Mutating a minibinder against a glycosyl transferase family 1 domain-containing protein

Target sequence: MSESQKKLVLIITPHINGGPWQWGADLVFNLNETKEFKAKHIFTLKDKLLSLFEFKLGLIHTTNPLAFSFLMKPLILTIHGKIHGNSWKFFYWLCCCRASAITVPSEFLKNLLNIKNAIVIPNAINISNFDEVEPEERGFFNILTVTKFWFPDKTRGLFELAQLIFNLAKDFDKRINWRIVGYGPLLEDVKKSVMLLERPKNLSLQWFGQDIPKKYFSDSDIFAYFSYEDNMPIALMEAMASGLPVVTNEVGAVAEIIDSGNDGFVVQNSQDYQNILLKLMNDFELRKNTGSAARKKIKEKFSWETVFSKWLELYNKFI

Starting binder sequence: SEAETKKEMLLALIIMLEMHLETPDFKLSKKIIENSLAFMKKYEKYMDDDQKERFKEIKKRLAQ

A model of the two together, with the target as the first chain:
Amino acid sequence: MSESQKKLVLIITPHINGGPWQWGADLVFNLNETKEFKAKHIFTLKDKLLSLFEFKLGLIHTTNPLAFSFLMKPLILTIHGKIHGNSWKFFYWLCCCRASAITVPSEFLKNLLNIKNAIVIPNAINISNFDEVEPEERGFFNILTVTKFWFPDKTRGLFELAQLIFNLAKDFDKRINWRIVGYGPLLEDVKKSVMLLERPKNLSLQWFGQDIPKKYFSDSDIFAYFSYEDNMPIALMEAMASGLPVVTNEVGAVAEIIDSGNDGFVVQNSQDYQNILLKLMNDFELRKNTGSAARKKIKEKFSWETVFSKWLELYNKFI
Amino acid sequence: SEAETKKEMLLALIIMLEMHLETPDFKLSKKIIENSLAFMKKYEKYMDDDQKERFKEIKKRLAQ
Repeated sequence: MSESQKKLVLIITPHINGGPWQWGADLVFNLNETKEFKAKHIFTLKDKLLSLFEFKLGLIHTTNPLAFSFLMKPLILTIHGKIHGNSWKFFYWLCCCRASAITVPSEFLKNLLNIKNAIVIPNAINISNFDEVEPEERGFFNILTVTKFWFPDKTRGLFELAQLIFNLAKDFDKRINWRIVGYGPLLEDVKKSVMLLERPKNLSLQWFGQDIPKKYFSDSDIFAYFSYEDNMPIALMEAMASGLPVVTNEVGAVAEIIDSGNDGFVVQNSQDYQNILLKLMNDFELRKNTGSAARKKIKEKFSWETVFSKWLELYNKFI
Repeated sequence: SEAETKKEMLLALIIMLEMHLETPDFKLSKKIIENSLAFMKKYEKYMDDDQKERFKEIKKRLAQ
């Protein structure tokens, strides 16, 4: 009928560029394409004034647990990661008591948080934003890592990966370019730690800071990831969507995304990580086939085209 | 900062408890009220003057 007949949904995420913000933006875009809903993307802190207008809302969908306090409307809480700190655990508990529905992106996180009534709706990729990589046989090798440096588990993971790649490069006969995209308050600490390692002469290391990861997929050969804590890493899924072969340690929900040996590699230890990297570096057909299977997996299981219907079904319960 | 975060948390609890007291259709369980008051007492030092006054009024009304 008209826009005035649509139910208003507020989508509340952090304002900081990254996975949750992009997830919120994509969700808003998909909602605004429907006949049933109108959506607005709302950010933290200054949005307290918006609670004064909640009487005109149909639904609140939040990643911020403090939203429990402002609303007489149906509330959906999405929890994207492990909850740190007893104060935040209390407010997540309070918001869970208030919420009409709770969602998490993985069975891993559902079990970690022990929220029996949580609904699993995976993170989704807008596949149309990611051109398929054209695999190349080069005279050198481009390895891409995308991560954030907000927590020690990510910086420790990058340091572990640096040890793996530096050791591998000592015995490799071609030049390796390792490109690292990511930022955070711990970035300079991890740079210092890596710079203390003896860098092989055939290894070039570049730190790009805060940047858009997709700029780097098309001229990369392998996406390498290592972390001691995560849930469902968006940049890893984006690399898969681009058709880039992925190697990662087993962390969070990566085993729910990757069928190891088919559409990517989930390794159990440092020696296996090095062996798989070397195998991929020496086998062009393996890189090509793994990357193609990775893109197919994302398109079929983790694209907005396949995932959004789950969100729409959930939202319709509360209109 | 921690102080700013706690101040936000305290404001959220104040708003919720005020809704409980002022809105007939919005009533909280005893457990939620008790846990909220305990949190507010523990972190009272982070309250600004407005929050302190609202907390005092909330406690007074809940005691009635």

All structures and outcomes described here are a model's predictions, and none comes from an experiment.

With the starting binder as the template, the best design so far, what does Met9Ser + Asn35Met do?

Result: The variant is a poorer predicted binder. In the template, Met9 on helix 1 lies against the target's Leu66, Ser87, Trp88 and Phe91, while Asn35 on helix 2 meets target Phe90. The variant cannot be placed reliably. Serine is probably too small and polar to replace methionine among these mostly hydrophobic residues, though either mutation could be responsible.

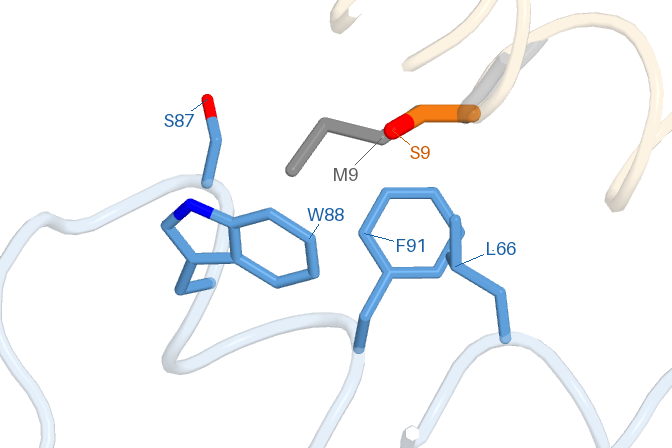
Met9Ser overlaid on the template's pose, with the old side chain gray, the new one orange, and target Leu66, Ser87, Trp88 and Phe91 blue. In every panel, a dashed line is a polar contact in that particular model; the description keeps to bonds found in a majority of the models.

How does the binder fare with Glu8Asp + Lys31Arg, which preserves both charges?

Result: Predicted binding is much weaker. The template rests Glu8 (helix 1) on target Leu66 and Lys31 (helix 2) on target Trp93, but the new contacts are uncertain. Since the charges are unchanged, aspartate's shorter reach or arginine's broader tip may be the difficulty.

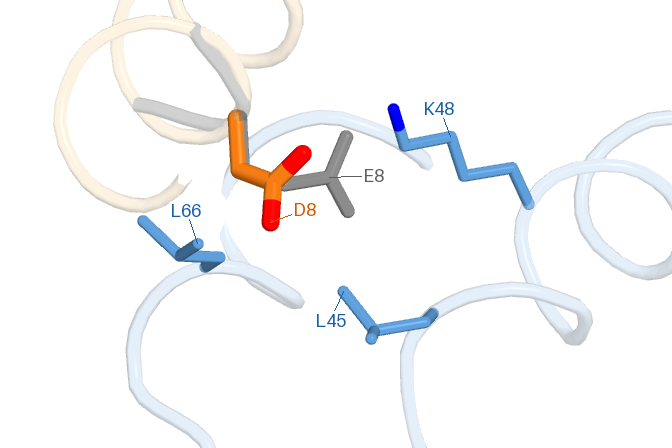
Glu8Asp overlaid on the template's pose, near target Leu45, Lys48 and Leu66.

What follows from Ala12Tyr + Thr23Asp, in the binder's first helix and a loop?

Result: This pair scores far below the template, with no dependable binding arrangement. Ala12 sits against target Leu66 and Phe68, whereas Thr23 makes no lasting contact. That casts suspicion on tyrosine's large, rigid ring, without clearing the loop mutation.

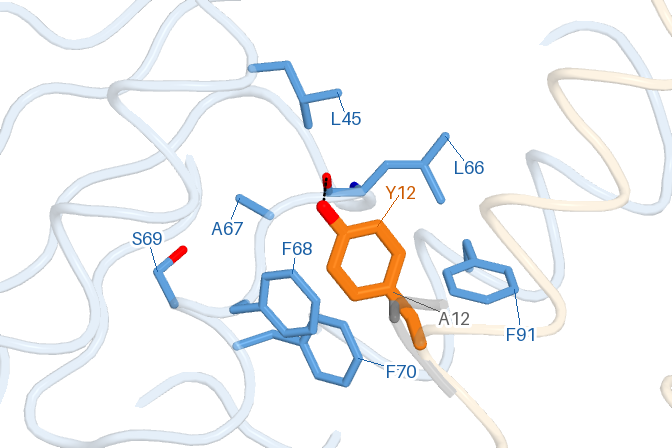
Ala12Tyr among target residues including Leu66, Phe68, Phe70 and Phe91.

How does Ile15Leu + Phe39Ile compare with the template?

Result: By the model, it is much less likely to bind, and its position is unresolved. In the template, Ile15 on helix 1 only grazes target Ser69, while Phe39 on helix 2 presses against target Ser87, Phe90 and Phe91. Removing a ring from this aromatic cluster seems the likelier cause.

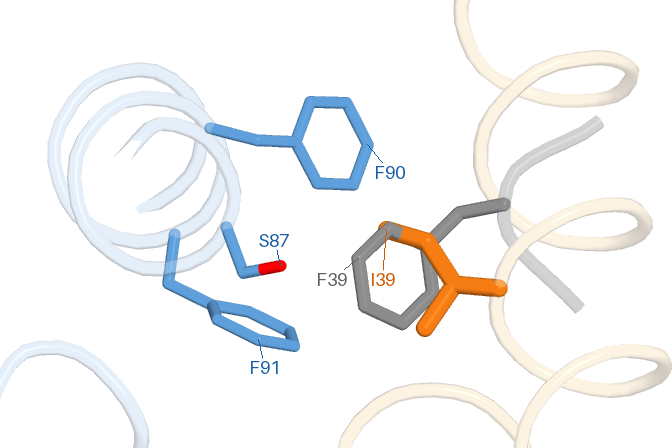
Phe39Ile beside target Ser87, Phe90 and Phe91.

What is the effect of Leu13Val alone, in the binder's first helix?

Result: The mutation is predicted to be harmful. Leu13 reaches target Phe68, Phe90 and Phe91, and with valine the model finds no convincing fit. Valine is also hydrophobic, but may be too short to fill the space among those rings.

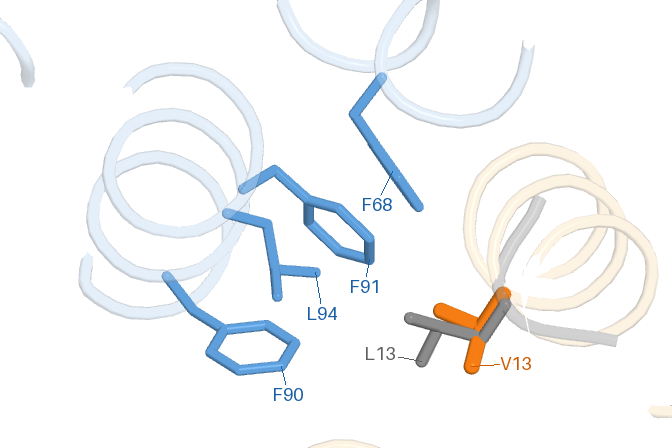
Leu13Val with target Phe68, Phe90, Phe91 and Leu94.

What happens when the binder takes Ala12Leu + Asn35Ile?

Result: It becomes a far poorer predicted binder. Ala12 touches target Leu66 and Phe68, and Asn35 touches target Phe90, but their replacements cannot be located with confidence. Adding hydrophobic bulk is apparently not enough, even on a hydrophobic surface.

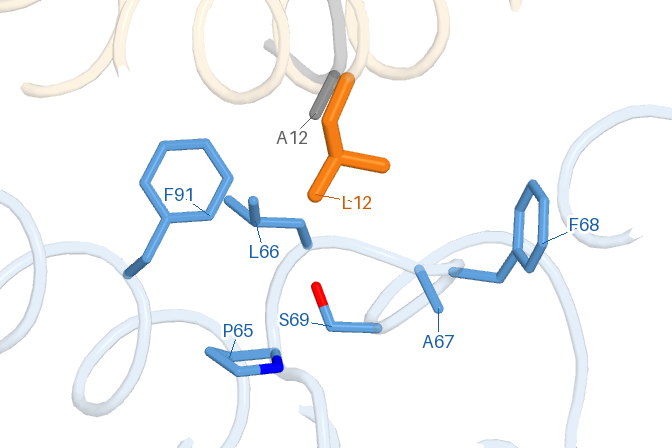
Ala12Leu near target Pro65, Leu66, Phe68 and Phe91.

And how does Ala12Leu + Phe26Tyr fare?

Result: The pair is predicted to be harmless but about level with the template, which stays. Leu12 keeps alanine's contacts with target Leu66 and Phe68. In the binder's loop, Phe26 only brushes target Leu71, whereas Tyr26 leans on target Arg98. Elsewhere, binder Thr5 loses target Trp88 and binder Asn35 loses target Phe90, so gains and losses may cancel. Leucine can evidently fit at position 12, which points to Asn35Ile as the previous variant's likelier problem.

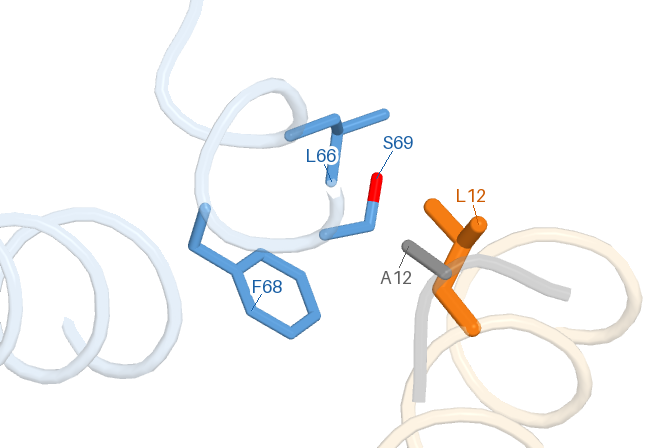
Ala12Leu beside target Leu66, Phe68 and Ser69.

What does reversing a binder charge with Glu8Arg do?

Result: Predicted binding is far weaker, and no clear arrangement emerges. Glu8's contact with target Leu66 does not by itself explain so large an effect. Target Lys48 is nearby, so a negative side chain may suit this spot better than a positive one.

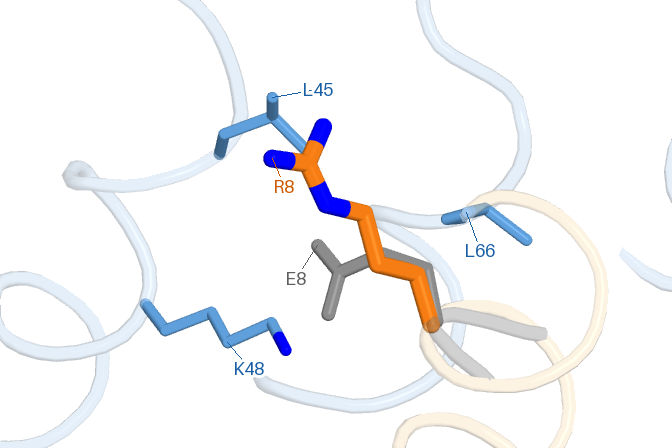
Glu8Arg overlaid on the template's pose, with target Leu45, Lys48 and Leu66.

How does the binder respond to Leu13Ala?

Result: The variant scores far below the template and has no trustworthy placement. Alanine suits a helix, so the likely cost is the gap left against target Phe68, Phe90 and Phe91. This agrees with the milder loss from valine, which retains more of leucine's bulk.

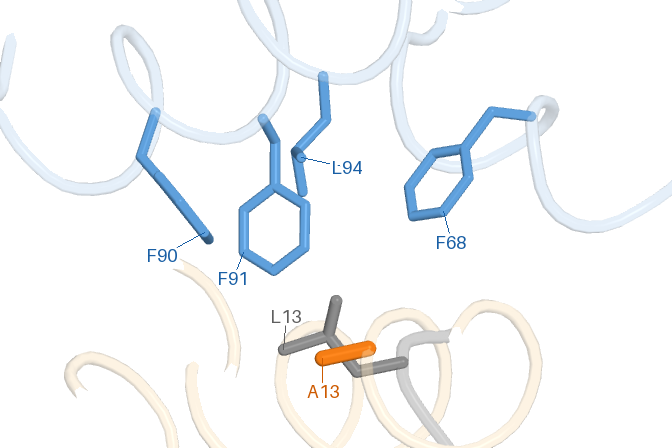
Leu13Ala facing target Phe68, Phe90, Phe91 and Leu94.

What about Leu13Pro at the same position?

Result: Proline is predicted to be very harmful, again leaving the complex uncertain. It probably gives up leucine's reach to the target's phenylalanines and, lacking a backbone amide hydrogen, may also distort helix 1.

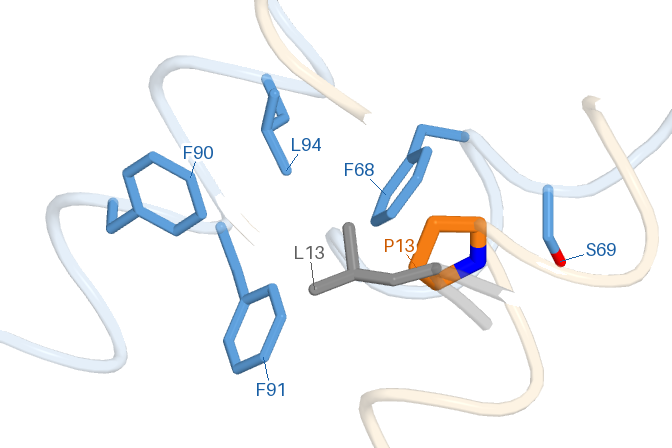
Leu13Pro with target Phe68, Ser69, Phe90, Phe91 and Leu94.

What comes of Met19Lys, farther along the binder's first helix?

Result: This variant is a far better predicted binder and becomes the template. Met19 lies against target Met72, while Lys19 only skims target Ser69, Leu71 and Met72. These lighter contacts do not explain the gain. Perhaps lysine suits a partly exposed position at the rim, with the target's negative Glu54 in the vicinity, although no salt bridge is seen.

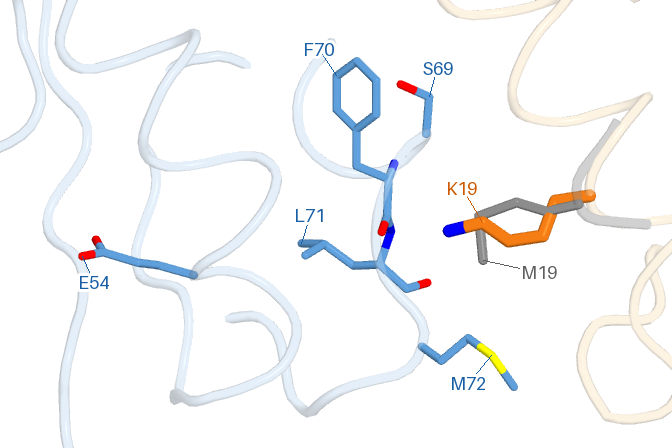
Met19Lys near target Glu54, Ser69, Leu71 and Met72.

With Lys19 in the template, what does Ala12Val + Lys31Glu do?

Result: Predicted binding is stronger, and both mutations are carried forward. Ala12 touches only target Leu66 in this template, whereas Val12 meets target Phe68, Phe70 and Phe91. Target Phe68 also gains a contact with binder Ile15 and loses its contact with binder Met16. Glu31 rests on target Trp93 as lysine does, despite the opposite charge. Fuller hydrophobic packing by valine is a plausible reason, but the two contributions cannot be separated.

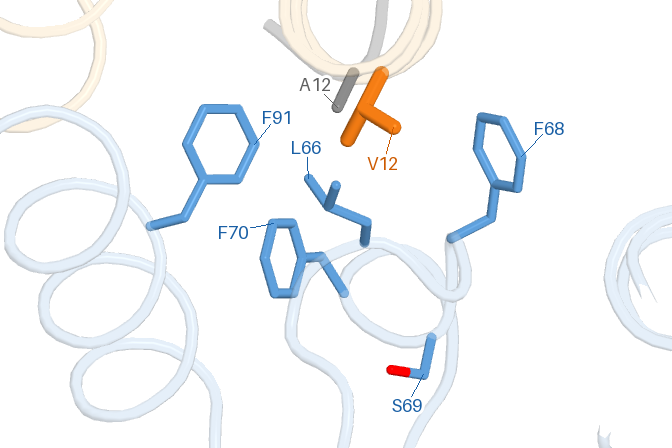
Ala12Val among target Leu66, Phe68, Phe70 and Phe91.

How does Val12Arg change this new template?

Result: The model makes it less likely to bind, so valine stays. Arg12 keeps target Phe68, reaches target Leu45 and hydrogen bonds to target Ser69, but gives up target Phe70 and Phe91. Binder Lys19 also loses contact with target Leu71. The hydrogen bond apparently does not repay the cost of losing aromatic neighbors and bringing a charge onto a nonpolar patch.

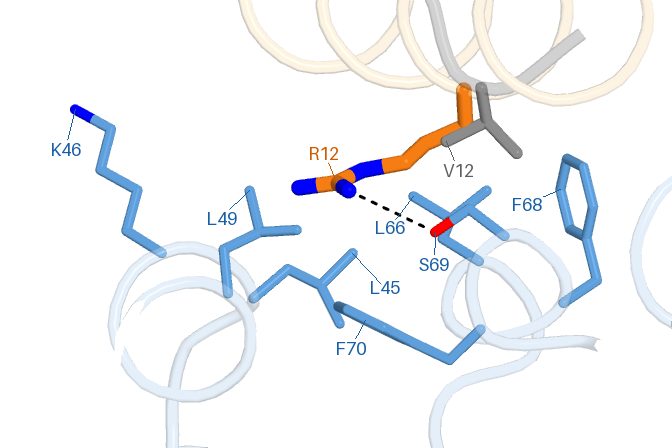
Val12Arg with target residues including Leu45, Phe68, Ser69 and Phe70.

Where does Val12Leu + Asn35Arg stand against the same template?

Result: It scores above the template and replaces it. Leu12 contacts target Leu66 and Phe68, in place of valine's partners Phe68, Phe70 and Phe91. Arg35 lies against target Phe90 and Trp93, both of which Asn35 also touches by this stage. Arginine's flat, positive tip may interact favorably with those rings, and leucine favors a helix more than valine does, but neither mutation can be credited alone.

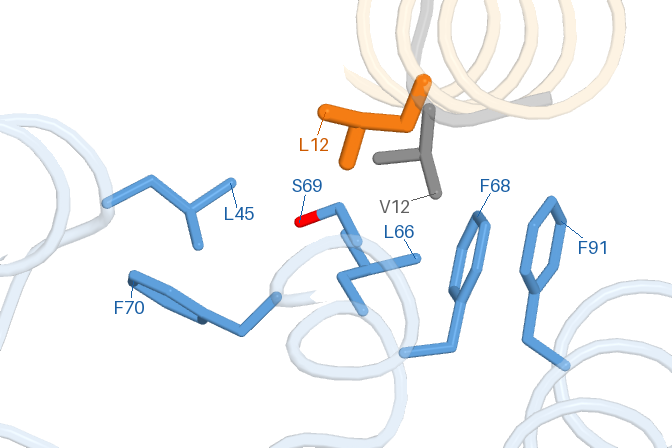
Val12Leu beside target Leu66, Phe68, Phe70 and Phe91.

What is the effect of Glu8Gln + Met9Ile, neighbors on the binder's first helix?

Result: Together they are predicted to be very harmful, and the binder's placement becomes doubtful. Both original residues touch target Leu66, and Met9 extends to target Ser87, Trp88 and Phe91. Branched isoleucine may not follow methionine's flexible path, and losing the negative charge at position 8 could also matter.

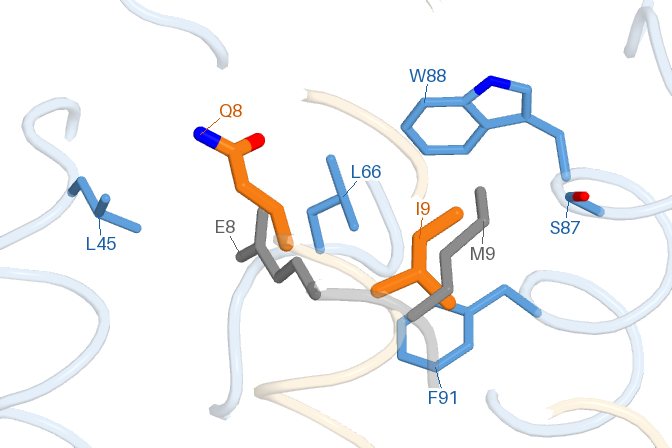
Met9Ile and Glu8Gln with target Leu45, Leu66, Ser87, Trp88 and Phe91.

What does Arg35Trp + Phe39Leu do on the binder's second helix?

Result: Predicted binding is much weaker, with no reliable view of the new contacts. In the template, Arg35 covers target Phe90 and Trp93, and Phe39 covers target Ser87, Phe90 and Phe91. Tryptophan may crowd this patch, or leucine may be a poor substitute for the ring, as suspected for Phe39Ile.

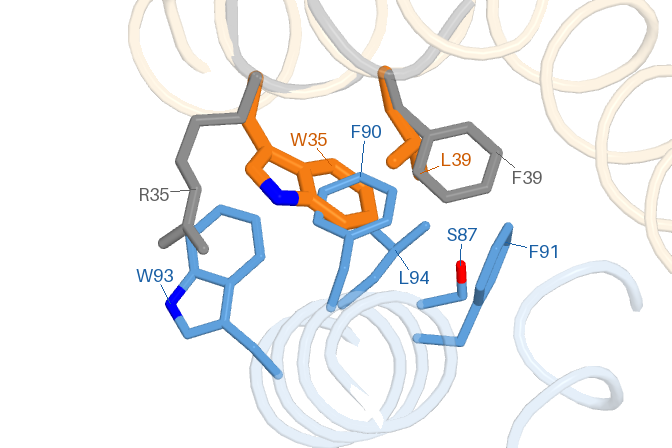
Arg35Trp and Phe39Leu overlaid on the template's pose, near target Ser87, Phe90, Phe91, Trp93 and Leu94.

The best design overall carries Ala12Leu + Met19Lys + Lys31Glu + Asn35Arg. It is a far better predicted binder than the starting design, and its interface is modelled with confidence.

Final binder sequence: SEAETKKEMLLLLIIMLEKHLETPDFKLSKEIIERSLAFMKKYEKYMDDDQKERFKEIKKRLAQ

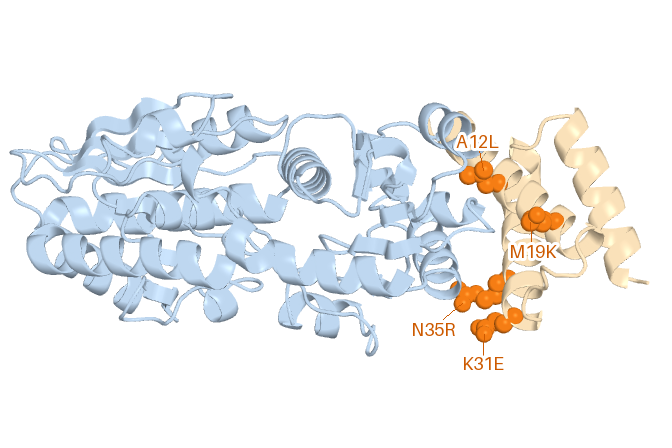
The final complex, with the target pale blue, the binder pale orange and the side chains that differ from the start as orange spheres.

The predictions favor a binder that covers the target's Leu66, Phe68, Trp88, Phe90, Phe91, Trp93 and Leu94 with well-fitted, mostly hydrophobic side chains. Binder Met9, Leu12, Leu13, Met16, Ile32 and Phe39 form this core, while binder Lys6 and Tyr43 hydrogen bond to target Ser87. The case for leucine at binder position 13 is direct, whereas flexible methionine at 9 and an aromatic ring at 39 are supported only by paired mutations. Position 12 does well with a medium aliphatic residue, valine or leucine.

Around that core, the model favors charged binder residues: Glu8, Lys19 (a large gain by itself), and Glu31 and Arg35 against the target's aromatic rings, though these last two each arrive with another mutation. It disfavors shorter side chains or proline at 13, and arginine at 8 or 12. Less certainly, because they appear only in pairs, it also disfavors aspartate or glutamine at 8, tyrosine at 12 and hydrophobic replacements at 35.